# Substitutions in an antibody Fv against a DUF5615 domain-containing protein

The target was a DUF5615 domain-containing protein from Acidimicrobiaceae.

Target sequence, with residues cited unprefixed: MKLLLDENLSRRMLGILEPYFPESSHVSFVGLEGAKDTEIWSFAGESNFVIVTRDSDFSELAALHGPPPKVIVLQISNCRWRDMASPIIKKHSNHSGPSTT

Starting Fv, with heavy (H:) and light (L:) chains each numbered sequentially: VH: EVQLQESGPSLVKPSQTLSLTCSVTGDSVTRNLWSWIRKFPGNKLEYMGYINFLARTAYHPSLKSRISITRDTSKNQYYLQLNSVTTEDTATYYCARGRGEYWGQGTSVTVSS VL: DIVLTQSPATLSVTPGDSVSLSCRASQSVEIALHWYQQKSHESPRLLIKYATNLNSGIPSRFSGSGSGTDFTLSINSVETEDFGMYFCQQIYTKISTFGGGTKLEIK

None of these binders was made or assayed; all structures and binding effects are predictions.

## Round 1: L:Y92I

With L:Y92I, predicted binding improved, and the variant became the incumbent. The tyrosine, in CDR-L3, had only grazed R11 and F29, whereas isoleucine settled against R11. Arginine has an aliphatic stem beneath its charge, which a compact hydrophobe probably fitted better than a ring. Elsewhere, H:Y50 met G31, and H:R99 gained a hydrogen bond to the F29 backbone.

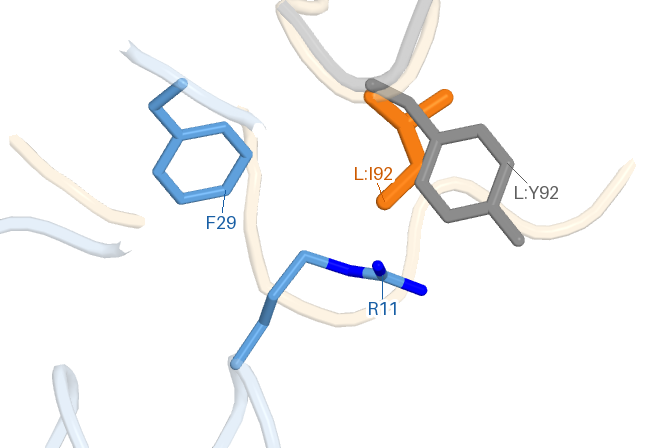
L:Y92I beside R11 and F29, with the old side chain in gray, the new one in orange and target residues in blue. The close-ups each come from a single predicted structure, whose polar contacts are dashed; a bond that most other predictions lack is treated as absent in the text.

## Round 2: L:E30N

According to the prediction, the L:E30N variant bound far worse than the incumbent. The glutamate in CDR-L1 had formed a salt bridge with R11, which neutral asparagine cannot do. The asparagine could not be placed reliably, so its contacts were unknown, but the lost charge pair was the likely cost.

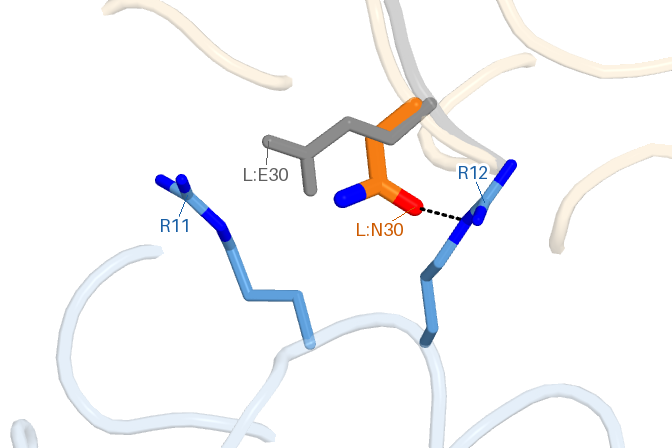
L:E30N with target residues R11 and R12.

## Round 3: L:I91A

The binder was altered by L:I91A, and its modelled grip loosened sharply. This CDR-L3 isoleucine had rested against F29, a ring that alanine's methyl group scarcely reached. The H:Y50 contact with G31 also went. I took this to mean that F29 needed substantial nonpolar cover from this position.

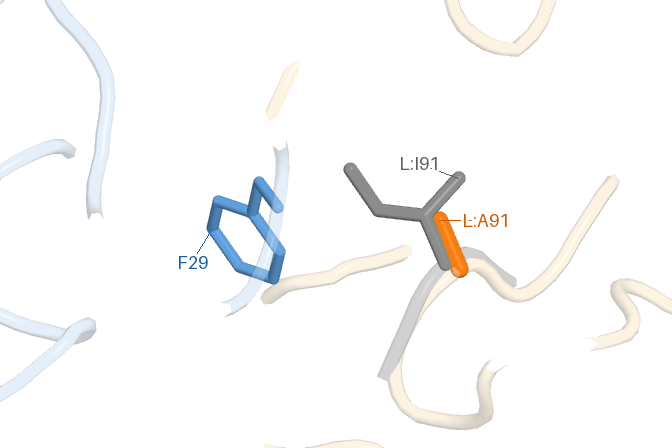
L:I91A with target residue F29.

## Round 4: H:F53L

The binder with H:F53L roughly matched the incumbent in predicted binding, and phenylalanine stayed. Both side chains lay against F43 from CDR-H2, suggesting that this contact needed hydrophobic bulk but not necessarily aromaticity. The H:R31 backbone gained a hydrogen bond to S47, while H:Y50 lost touch with G31 and L:K49 lost its packing against E18.

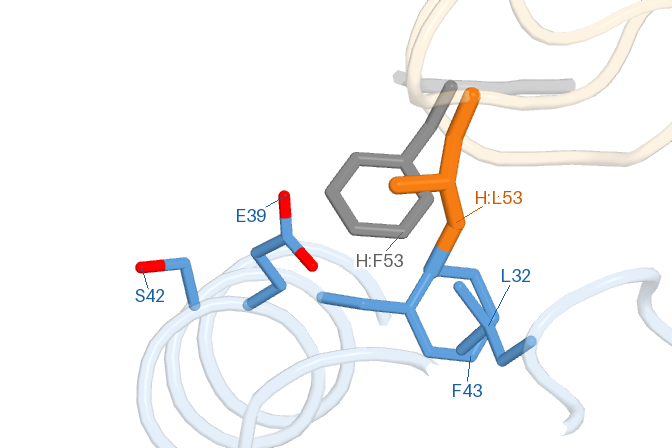
H:F53L with target residues L32, E39, S42 and F43.

## Round 5: L:I91F

Placed in the incumbent, L:I91F shifted computed binding favorably and was carried forward alongside L:Y92I. Phenylalanine contacted F29 as isoleucine had, but its broad face plausibly covered the target's ring more fully, consistent with the alanine result. A new hydrogen bond from L:Y50 to the S24 backbone may also have helped.

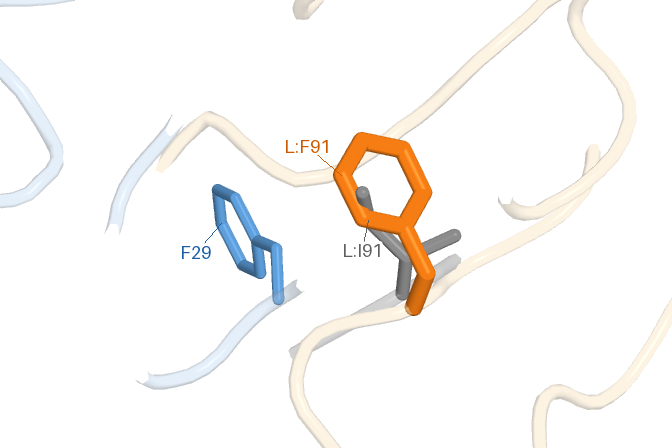
L:I91F with target residue F29.

## Round 6: H:F53R

Taken on its own, H:F53R appeared to disfavor predicted binding strongly. Phenylalanine had sat against S42 and F43. Arginine kept the F43 contact, hydrogen-bonded to S42 and formed a salt bridge with E46, while H:R56 reached A35. These contacts did not explain the loss. Since leucine had been tolerated, my guess was that stripping water from a charge beside F43 cost more than the polar bonds repaid.

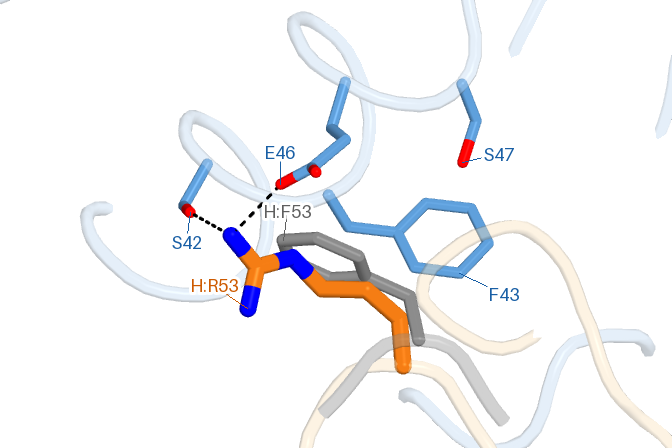
H:F53R with target residues S42, F43, E46 and S47.

## Round 7: H:R97Y

For H:R97Y, predicted binding was essentially unaffected, and the incumbent stood. The CDR-H3 arginine had paired with E23, in a target loop; tyrosine gave up that salt bridge and merely brushed K2. The pair evidently contributed little overall, as often happens when water competes for both charges.

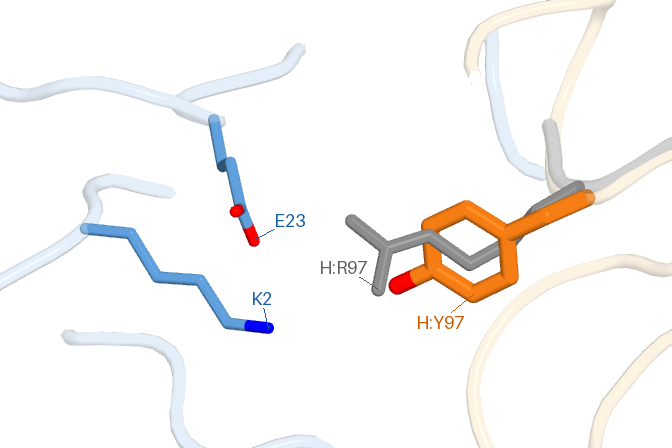
H:R97Y with target residues K2 and E23.

## Round 8: H:Y102K

The H:Y102K variant was predicted to bind about as well as the incumbent and was not kept. This CDR-H3 tyrosine had made only glancing contact with E23, and lysine, despite its complementary charge, found no lasting partner. H:R97 came near the like-charged K2 without an evident penalty. Position H:102 seemed peripheral.

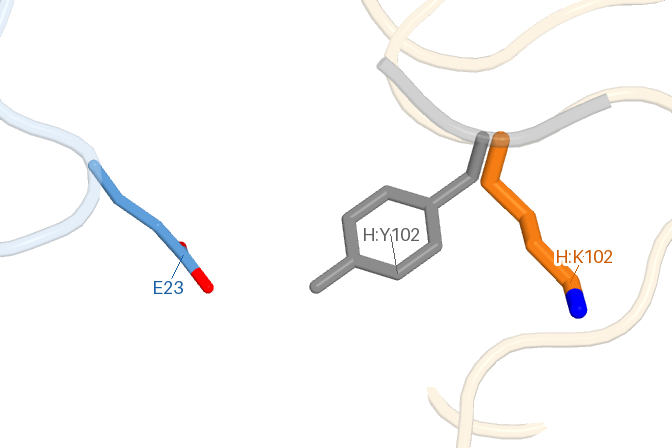
H:Y102K with target residue E23.

## Round 9: H:R99K

Introducing H:R99K kept the modelled grip much as it was, so arginine remained. Its hydrogen bond from CDR-H3 to the F29 backbone gave way to faint lysine contacts with S28 and F29. That bond therefore looked dispensable, at least while the position stayed long and positively charged.

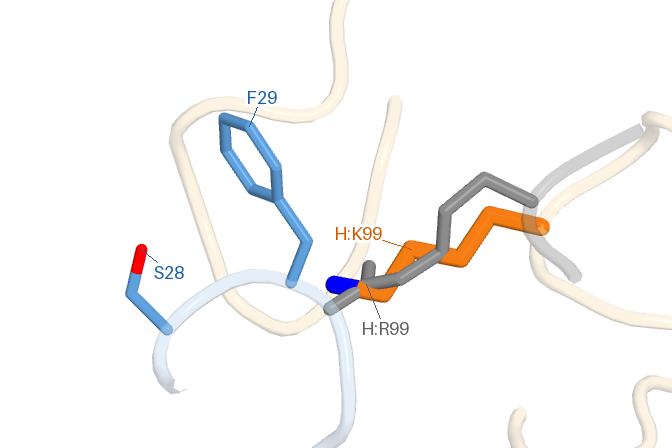
H:R99K with target residues S28 and F29.

## Round 10: L:F91W

The binder with L:F91W fell far short of the incumbent in predicted binding. Tryptophan still lay against F29, but the heavy chain lost the H:T30 hydrogen bond to E46, the H:R31 packing against E46 and the H:N32 backbone hydrogen bond to S47. The larger indole may have displaced the Fv enough to unseat CDR-H1. Added bulk had paid from alanine through isoleucine to phenylalanine, and tryptophan apparently overshot.

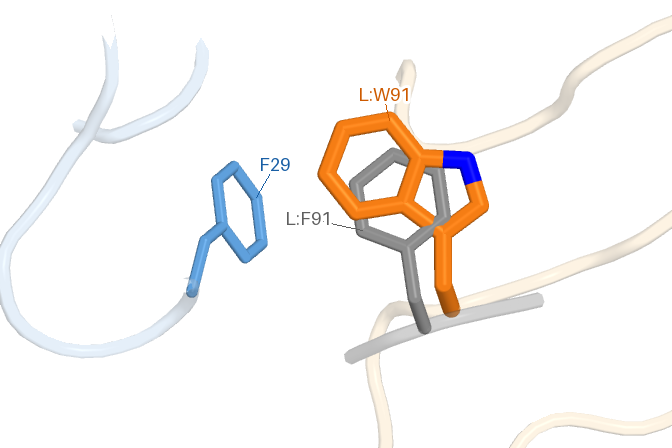
L:F91W with target residue F29.

## Round 11: L:A32L

In the incumbent, L:A32L moved computed binding unfavorably. The CDR-L1 alanine had touched F29, and leucine reached both F29 and R11. Backbone hydrogen bonds appeared between H:R56 and E33 and between L:I92 and R11, and L:Y50 met G15. However, H:T30 lost its bond to E46, and H:R31 came away from E46 and S47. As in round 10, extra bulk beside F29 seemed to be paid for at CDR-H1.

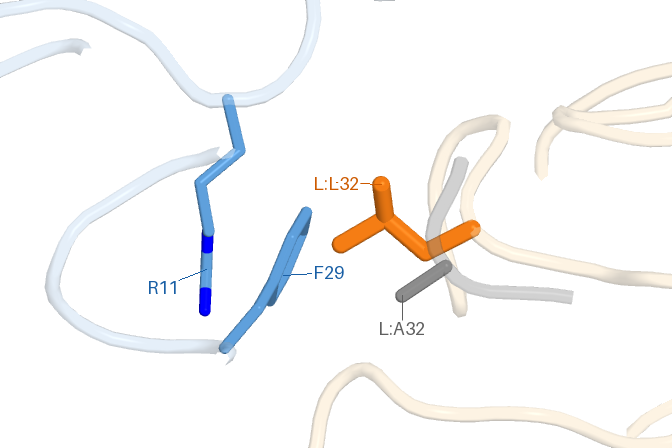
L:A32L with target residues R11 and F29.

## Round 12: L:E30D

By itself, L:E30D appeared to weaken predicted binding. Aspartate kept the charge but, being one methylene shorter, traded the R11 salt bridge for a salt bridge and packing with R12. With the asparagine result, this suggested that both charge and reach mattered, and that R12 was an imperfect substitute for R11.

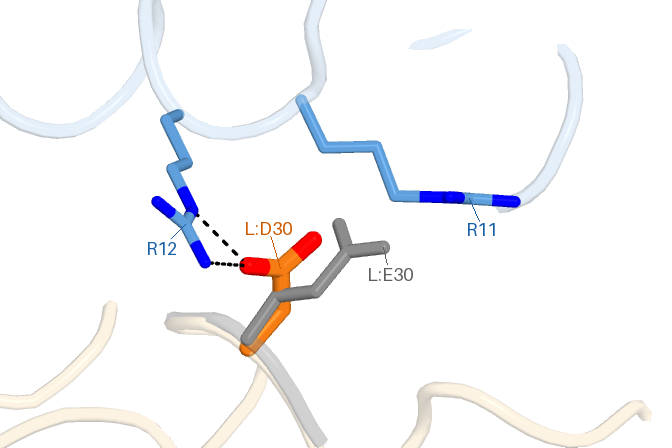
L:E30D with target residues R11 and R12.

## Round 13: H:L54R

With H:L54R, predicted binding suffered. The CDR-H2 leucine had contacted L32 and E39; arginine stayed against E39 and added a salt bridge to it, but abandoned L32. The H:T30 bond to E46, the H:N32 backbone bond to S47 and the H:Y50 contact with G31 also disappeared. The new charge pair apparently could not make up for the hydrophobic contact and these wider losses.

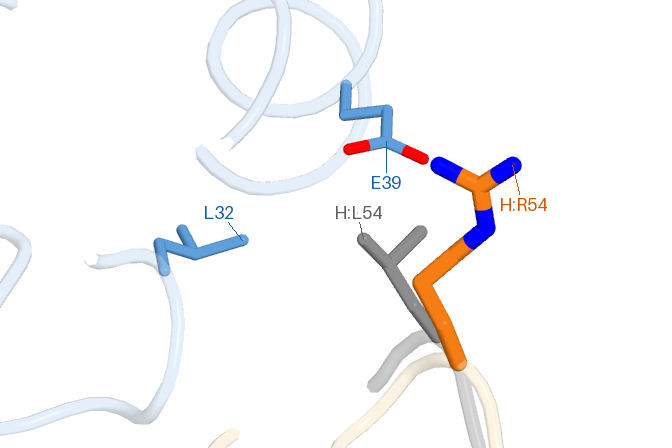
H:L54R with target residues L32 and E39.

## Round 14: L:I92W

According to the prediction, the L:I92W variant bound worse than the incumbent. Tryptophan lay against R11 as isoleucine had, but the salt bridge between L:E30 and R11 broke, as did the H:T30 bond to E46. The indole may have crowded R11 away from its acidic partner. Isoleucine had now outperformed both aromatics tried here.

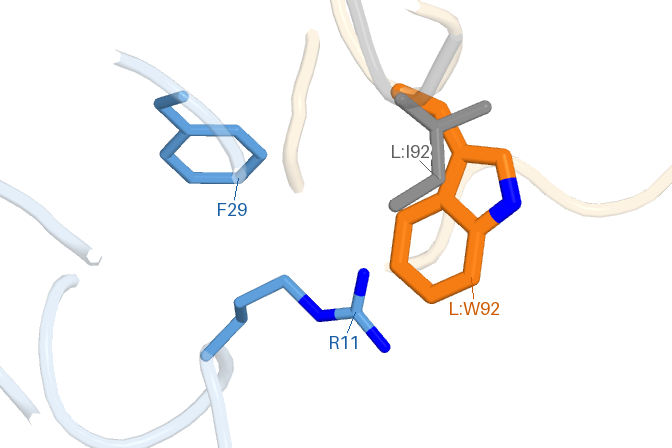
L:I92W with target residues R11 and F29.

## Round 15: H:R31S

The H:R31S substitution tightened the modelled grip, and the variant became the incumbent. The CDR-H1 arginine had hydrogen-bonded to the E46 backbone and leaned on E46 and S47. Serine sat against S47 and hydrogen-bonded to it through its own backbone. Meanwhile, the H:N32 backbone bond to S47, the H:Y50 contact with G31 and the H:R56 salt bridge with E39 were lost. The contacts alone did not account for the gain, though a small side chain may have let the loop seat with less strain.

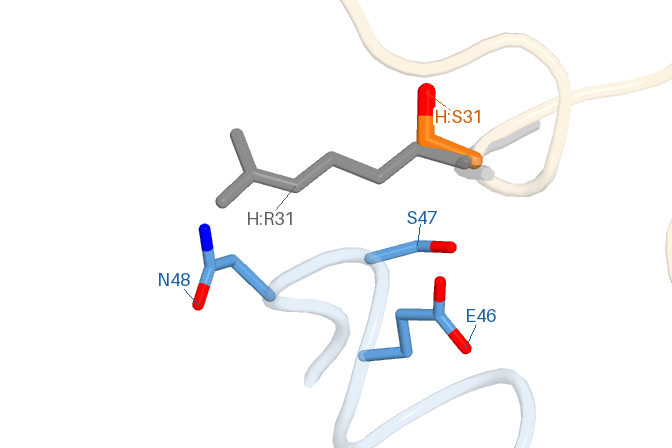
H:R31S with target residues E46, S47 and N48.

## The final design

The best design combined L:Y92I, L:I91F and H:R31S. It was predicted to bind far better than the starting Fv, with a confidently modelled interface.

Final sequences: VH: EVQLQESGPSLVKPSQTLSLTCSVTGDSVTSNLWSWIRKFPGNKLEYMGYINFLARTAYHPSLKSRISITRDTSKNQYYLQLNSVTTEDTATYYCARGRGEYWGQGTSVTVSS VL: DIVLTQSPATLSVTPGDSVSLSCRASQSVEIALHWYQQKSHESPRLLIKYATNLNSGIPSRFSGSGSGTDFTLSINSVETEDFGMYFCQQFITKISTFGGGTKLEIK

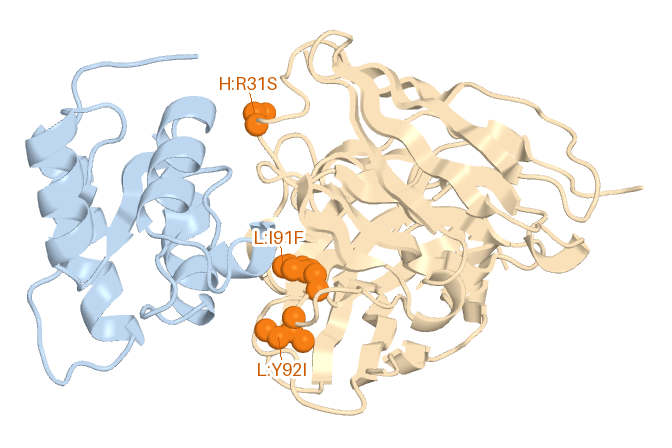
The final complex, with the target in pale blue, the binder in pale orange and side chains that differ from the start as orange spheres.

## What this target wants from a binder

The predictions favored close-fitting nonpolar cover for F29, best supplied by phenylalanine at L:91 with alanine left at L:32. At R11, they favored glutamate at L:30 for the charge and isoleucine at L:92 for packing. On the heavy chain, they favored hydrophobes: phenylalanine or leucine at H:53 against F43, and leucine at H:54 against L32 and E39. Serine was preferred to arginine at H:31 beside S47, with H:T30 bonded to E46.

The final model also drew on L:Y50 against L14, E18 and F29, L:K49 paired with E18, L:I31 against R11 and R12, L:N53 at G15 and P19, and H:L33 and H:N52 around V30 and G31. None of these positions was varied, so their preferences remained unknown. The CDR-H3 positions H:97, H:99 and H:102 each tolerated the one substitution tried.

The predictions argued against shortening or neutralizing L:E30, shrinking L:91 to alanine, enlarging L:A32, and putting tryptophan at L:91 or L:92. They also disfavored replacing the CDR-H2 hydrophobes with arginine, even when it gained a salt bridge. Overall, they favored side chains sized to fit around F29 and R11 while leaving the heavy chain seated against E46 and S47.